Target, a DUF3489 domain-containing protein from Alphaproteobacteria: MSQMQKTETKMEPIRSEKIAAPRAGSKQAKLVAMLSRKNGITISKASEALGWQNHTTSATMTGLRKRGYEIERVDRDNKENIYVIRGETNASN

Starting binder, a 114-residue nanobody (VHH): QVQLVESGGGLVQVGGSLRLSCVVSGSDADLGAVGWYRQAPGKRREMVADIYGGGFTNYAGSVKGRFTISRDNAKKTSYLQMNNVKPEDTGVYYCRLLDLGEYWGQGTQVTVSS

Structure prediction before any mutation:
């Protein structure tokens, strides 16, 4: 049985325009909904609403980014950062 | 406080189209993620479609390909475009903010007639 290992020398920016919505009723869906607010949410407030520790919320957002969610960080002077999903998907392709 | 007002309901012929609107108002109103639901007489309220930031959407199987949910954050409005309507689409349509507890609108009646 042969194993084929393909060495890819260039990156393809192939991203499905259709990014799967989060599973309805899940805590991940609730996080995405809170990130969908115009003004976003802080990790502390999202964690409190979800019953999570802050590191769990942060790790979950990292997973969402890897799946194509455009979670933007908004730095604030002397305040906890805001995280937000703005506009449509990353479908300006 | 946040208020949701649905509109655009009415009488529509089988196979026709109708566009529903859900307007969010209030001094701190923020559209966020929106769900549309419907309730026919004698039935439980069921999900029709939802939309999240970034444009991610879900649809009930019974409406997929016929209905389109959208949102316009500048107008604080979500739209539900209903195409090729069927008698089973008759009911009261509600919108809901998915990130805030049980904030519902008052509903708008859609009646599909042959």
């Amino acid at each position: 049985m042969s194993q084929m290992q393909k060495t890819e020398t260039k990156m393809e920016p192939i991203r499905s325009e259709k990014i799967a919505a989060p599973r309805a009723g899940s805590k991940q869906a609730k996080l995405v909904a809170m990130l969908s607010r115009k003004n976003g949410i802080t990790i502390s407030k999202a964690s409190e609403a979800l019953g999570w520790q802050n590191h769990t919320t942060s790790a979950t957002m990292t997973g969402l980014r890897k799946r194509g969610y455009e979670i933007e960080r908004v730095d604030r002077d002397n305040k906890e950062n805001i995280y937000v999903i703005r506009g449509e998907t990353n479908a300006s392709n | 406080q946040v208020q949701l007002v649905e509109s655009g309901g009415g009488l529509v012929q089988v196979g026709g189209s109708l566009r529903l609107s859900c307007v969010v108002s209030g001094s701190d109103a923020d559209l966020g993620a929106v769900g549309w639901y419907r309730q026919a007489p004698g039935k439980r309220r069921e999900m029709v479609a939802d939309i999240y930031g970034g444009g991610f959407t879900n649809y009930a199987g019974s409406v997929k390909g016929r209905f389109t949910i959208s949102r316009d954050n500048a107008k604080k409005t979500s739209y539900l475009q209903m195409n090729n309507v069927k008698p089973e689409d008759t009911g009261v349509y509600y919108c809901r903010l998915l990130d805030l507890g049980e904030y519902w609108g008052q509903g708008t009646q859609v009646t599909v007639s042959s």

Numbering runs sequentially along each chain, not by an antibody scheme. All structures and binding outcomes here are computational estimates, and none has been measured.

The site is a target helix bearing A29, V32, A33, M34 and S36, together with neighbouring loops. The binder's CDR2 sets Y52 against the helix, G53 beside target S36, and F56 on target I19, A21 and Y69. From CDR1, binder A33 meets target A33, and D30 lies against the basic target pair R37 and K38. D99 in CDR3 forms a salt bridge with target R37. Each trial starts from the best design so far, the parent.

## Trial 1: G53Y

G53Y yields a binder predicted to grip the target far less firmly than the parent. Binder G53 hydrogen-bonds to target S36 through its backbone, whereas the tyrosine variant cannot be placed reliably. Glycine permits a close approach and unusual backbone angles, and a large ring may interfere with either.

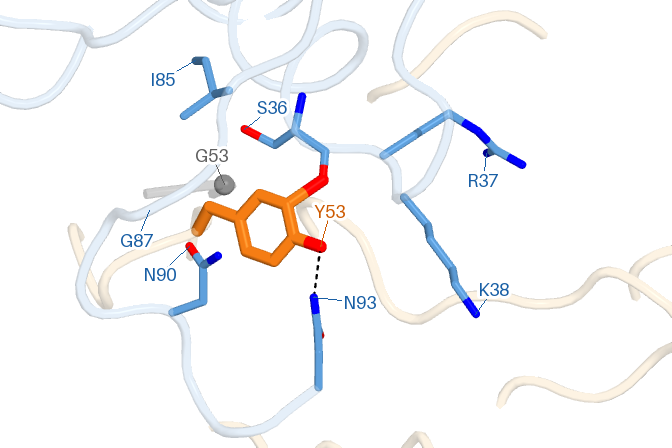
G53Y near target S36, R37 and I85, with the old side chain gray, the new one orange and target residues blue. These views use one predicted model apiece and draw its polar contacts as dashes; the text counts only contacts that most of the models share.

## Trial 2: Y52M

The Y52M replacement severely compromises predicted affinity. The parent's ring rests on target P22, A29, V32 and A33, a patch of small nonpolar side chains, and no credible complex emerges with methionine. A flexible hydrophobic chain seems a poor substitute for tyrosine's broad, rigid face.

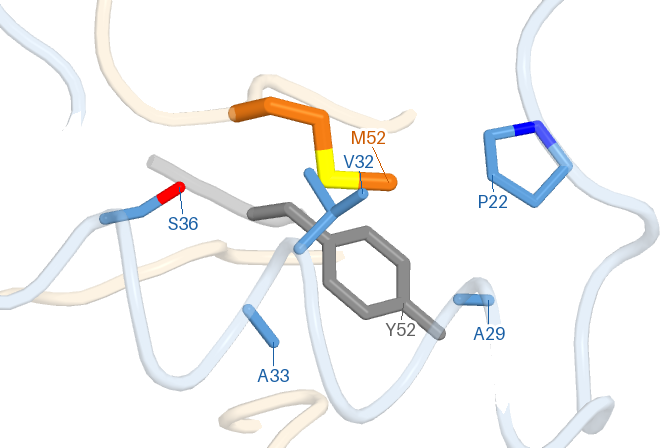
Y52M with target P22, A29, V32 and A33.

## Trial 3: F56V

Modelled binding improves after F56V. Valine touches the same target residues as phenylalanine, I19, A21 and Y69, so the contacts alone do not explain the gain. A compact, branched side chain may simply fit this hydrophobic loop surface more comfortably. V56 is carried forward.

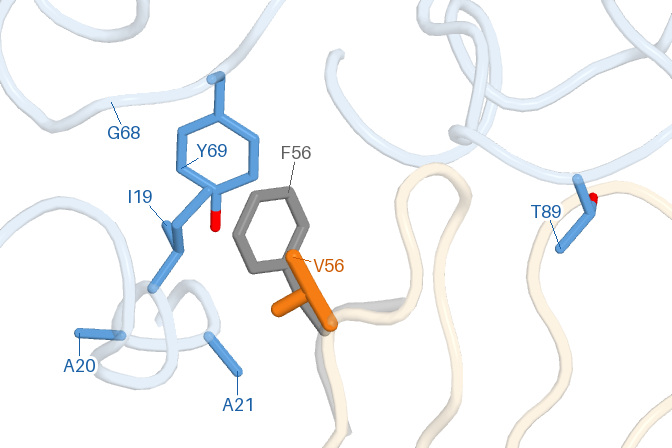
F56V beside target I19, A21 and Y69.

## Trial 4: G53S

G53S is computed to destabilize the complex greatly. The parent's backbone hydrogen bond to target S36 gives way to a model with no dependable arrangement of the chains. Even a small side chain appears hard to accommodate in CDR2 as it stands.

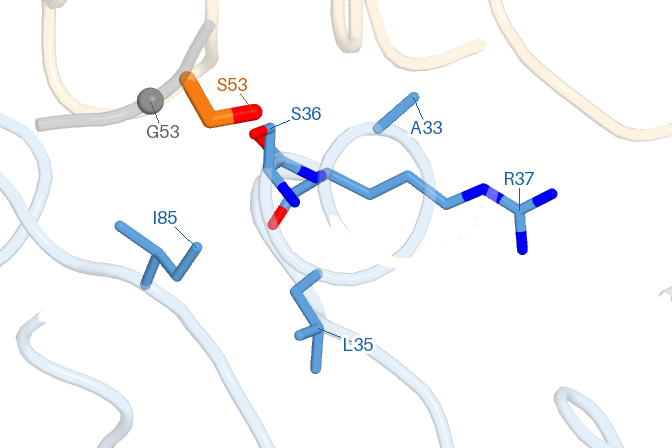
G53S overlaid on the parent's pose, near target L35, S36 and I85.

## Trial 5: D30S

After D30S, the predicted affinity is much lower. Binder D30 lies against target R37 and K38 and hydrogen-bonds to the K38 backbone; the variant's placement is uncertain. Serine is shorter and neutral, so it plausibly sacrifices both reach and attraction to this positive loop.

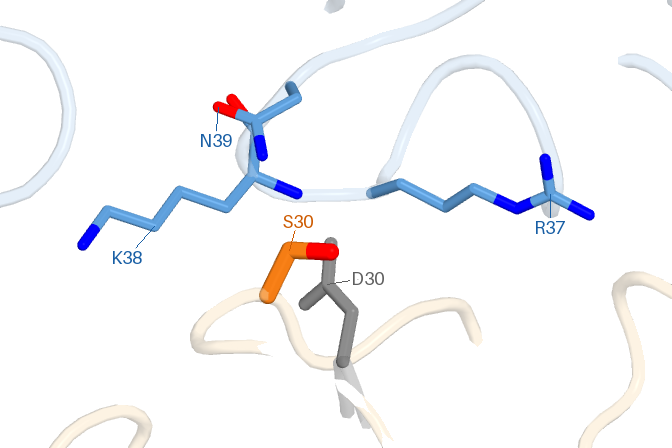
D30S overlaid on the parent's pose, with target R37, K38 and N39.

## Trial 6: Y52F+G53S

The Y52F+G53S variant is expected to bind far less strongly. Phenylalanine keeps the ring that covers the target helix and drops only the hydroxyl, yet no trustworthy pose results. G53S alone is already very costly in this parent, so the value of that hydroxyl remains unknown.

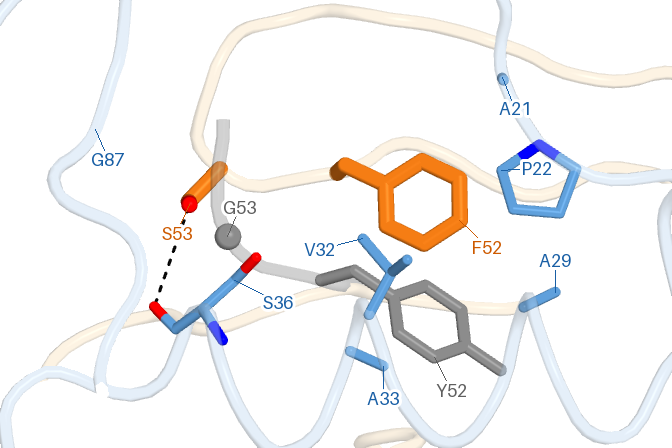
Y52F+G53S with target P22, A29, V32, A33 and S36.

## Trial 7: G53L+L98M

G53L+L98M yields a binder with a much weaker modelled grip than the parent's. Beforehand, binder G53 bonds to target S36, and L98 in CDR3 only grazes target K30 and A33; afterward, contacts cannot be assigned with confidence. Crowding by leucine at 53 would fit the earlier trials, although M98 may contribute.

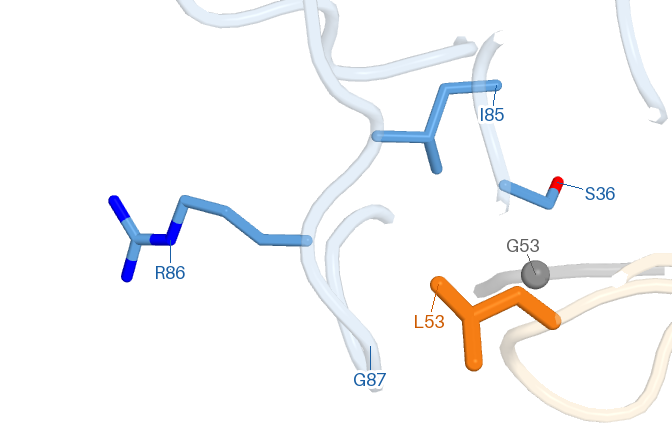
G53L near target S36, I85, R86 and G87.

## Trial 8: D30R+V56R

The D30R+V56R replacements sharply compromise computed affinity and leave no convincing pose. One puts a positive charge where aspartate meets target R37 and K38. The other puts a long, charged chain where valine meets target I19, A21 and Y69. Both look chemically mismatched, but their effects cannot be separated.

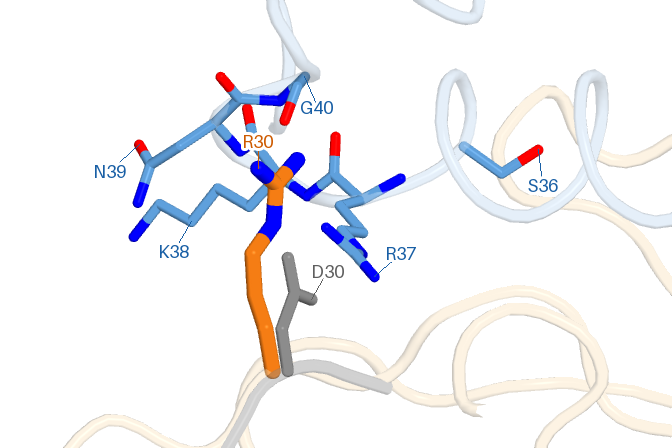
D30R overlaid on the parent's pose, beside target R37, K38 and N39.

## Trial 9: D30Y+L98W

Predicted binding deteriorates markedly after D30Y+L98W, and the binder finds no well-defined position. Tyrosine removes the negative charge beside target R37 and K38, while tryptophan adds bulk where leucine skims target K30 and A33. Lost attraction, crowding or both could be responsible.

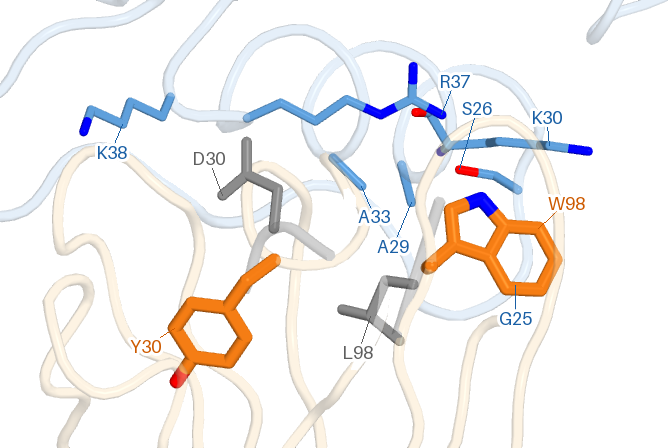
D30Y+L98W overlaid on the parent's pose, with target K30, A33, R37 and K38.

## Trial 10: G54A+L100F

G54A+L100F leaves the modelled stability of the complex about unchanged. Binder A54 brushes target I85, R86 and G87 as glycine does, and just reaches E88. Binder L100 has marginal contact with target R37, and F100 has no consistent partner. Both positions seem peripheral, and neither replacement is kept.

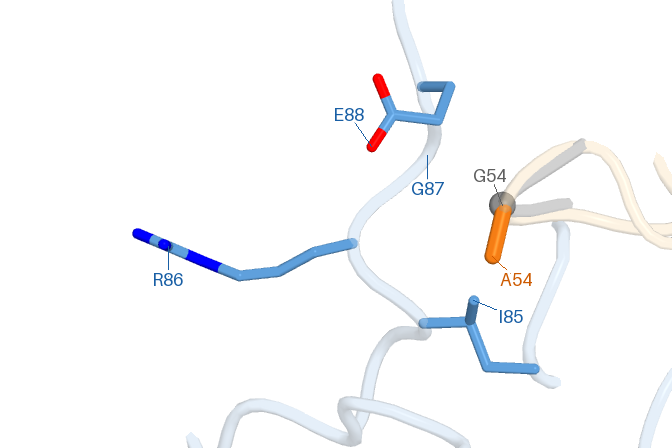
G54A beside target I85, R86, G87 and E88.

## Trial 11: G53S+G55N

After G53S+G55N, the predicted affinity is higher. The pose shifts, and binder S53 retains the backbone hydrogen bond to target S36 while also nestling against S36 and I85 and hydrogen-bonding to both their backbones. Binder N55 lightly touches target E88, where G55 has no lasting contact.

The only difference from the poorly faring variant of trial 4 is N55, so serine's effect depends on its neighbours. Asparagine may favor a loop shape that lets the small hydroxyl side chain reach the target backbone. G55N is not tested alone, so how much serine adds is unknown. Both replacements join V56 in the parent.

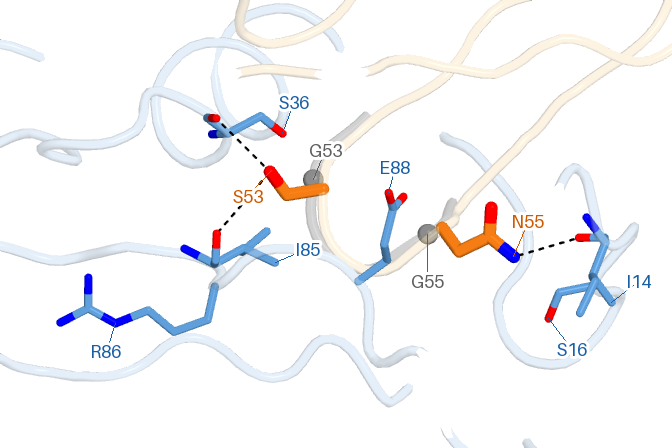
G53S+G55N near target S36, I85 and E88, with the earlier binder overlaid on the variant's pose.

## Trial 12: Y59F+L98I

The Y59F+L98I variant is predicted to bind more strongly. Binder I98 settles against target A33, where leucine makes only glancing contact with K30 and A33. Position 59 has no stable target contact with either ring. A snugger fit of the β-branched isoleucine on the helix is a plausible reason, but an indirect effect of F59 cannot be excluded. Both are carried forward.

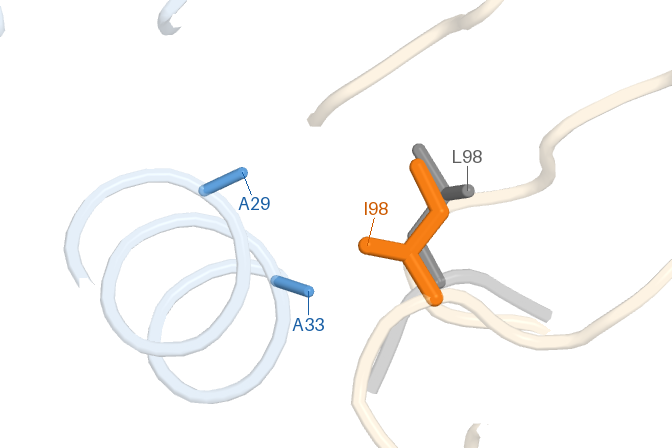
L98I with target A29 and A33.

## Trial 13: Y52I+L100E

Y52I+L100E yields a binder expected to hold the target far less firmly than the parent, with no reliable docking. Isoleucine probably cannot cover target P22, A29, V32 and A33 as the ring does, echoing methionine. Glutamate at 100 might seem suited to nearby target R37, but its own effect is hidden in this pair.

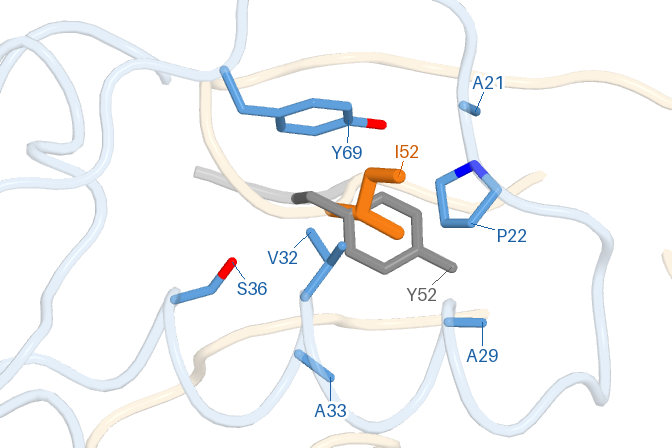
Y52I overlaid on the parent's pose, with target P22, A29, V32 and A33.

## Trial 14: D99N

The D99N replacement heavily compromises predicted affinity. Asparagine still rests on target A33 and M34, but the salt bridge to R37 disappears, as does the backbone hydrogen bond from binder D30 to that arginine. Because the two side chains are nearly the same shape, the result points to charge. D99 may also hold R37 in position for CDR1.

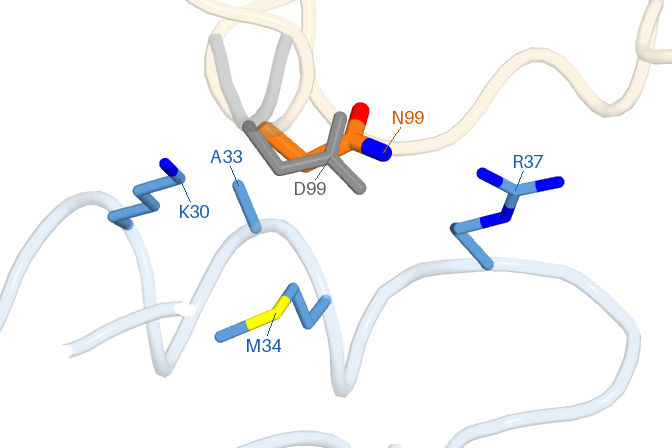
D99N with target K30, A33, M34 and R37.

## Trial 15: D30Y+S53T

Computed binding deteriorates greatly after D30Y+S53T. In the parent, D30 forms a salt bridge with target R37 and bonds to the K38 backbone, while S53 sits against target S36 and I85. The variant docks differently: Y30 lies on target R73 and D75 and hydrogen-bonds to D75 and N81, and T53 also bonds to N81. The lost charge or threonine's extra methyl may disfavor the parent's pose, and the new hydrogen bonds evidently do not compensate.

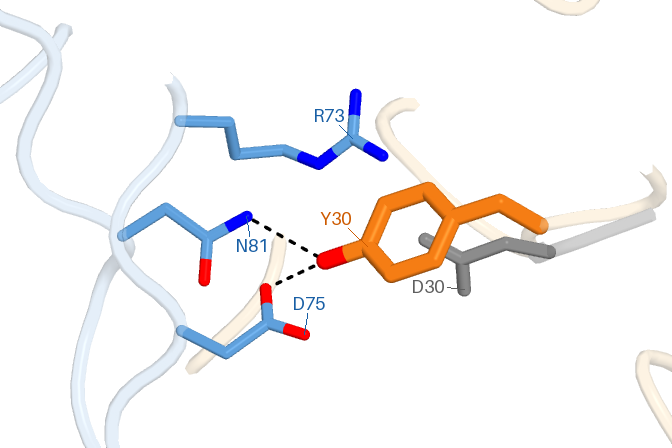
D30Y near target R73, D75 and N81, with the earlier binder overlaid on the variant's pose.

## Trial 16: Y52E+N58S

Y52E+N58S strongly destabilizes the predicted complex, leaving its geometry unresolved. Glutamate brings a charge to the nonpolar patch that tyrosine covers, where shedding water would be costly. Serine shortens a side chain that touches target A21. The other results at 52 make glutamate the likelier cause, though it is not isolated.

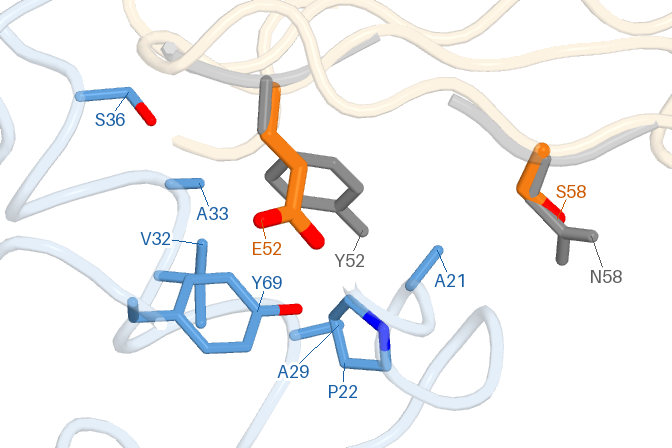
Y52E+N58S overlaid on the parent's pose, with target A21, P22, V32 and A33.

## Final design

The best design comes from trial 12 and carries G53S+G55N+F56V+Y59F+L98I. It is predicted to bind far better than the start, with a confidently modelled interface.

Final sequence: QVQLVESGGGLVQVGGSLRLSCVVSGSDADLGAVGWYRQAPGKRREMVADIYSGNVTNFAGSVKGRFTISRDNAKKTSYLQMNNVKPEDTGVYYCRLIDLGEYWGQGTQVTVSS

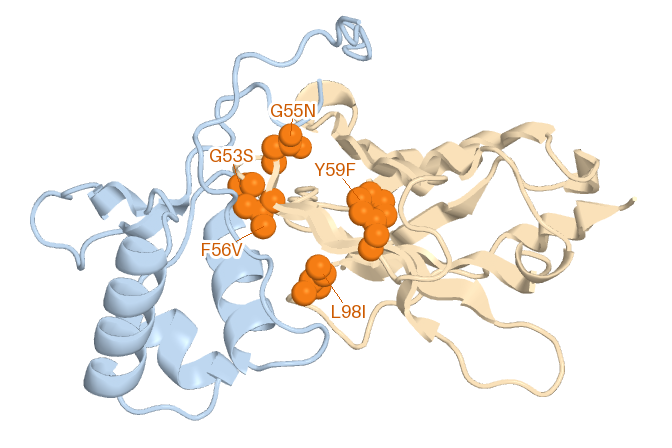
The whole final complex, with the target pale blue, the binder pale orange and side chains that differ from the start as orange spheres.

## What this target wants

The predictions favor a binder that covers the target's nonpolar helix face and meets the adjoining basic loop with negative charge. Aspartates at binder 30 and 99 both form salt bridges with target R37 in the final model. Tyrosine at 52 spans target P22, A29, V32 and A33, with binder A33 and I98 also meeting target A33. At 56, compact valine is preferred to phenylalanine against target I19, A21 and Y69.

Binder position 53, beside target S36, does best when small: glycine, or serine accompanied by N55, which rests on target A91 in the final model. Binder positions 54 and 100 appear more forgiving, on the evidence of one paired trial.

The predictions argue against neutralizing either aspartate, trading Y52 for a nonaromatic side chain, or adding bulk at 53. They also favor judging CDR2 replacements together, since one that is costly alone can belong to a better design when a neighbour changes with it.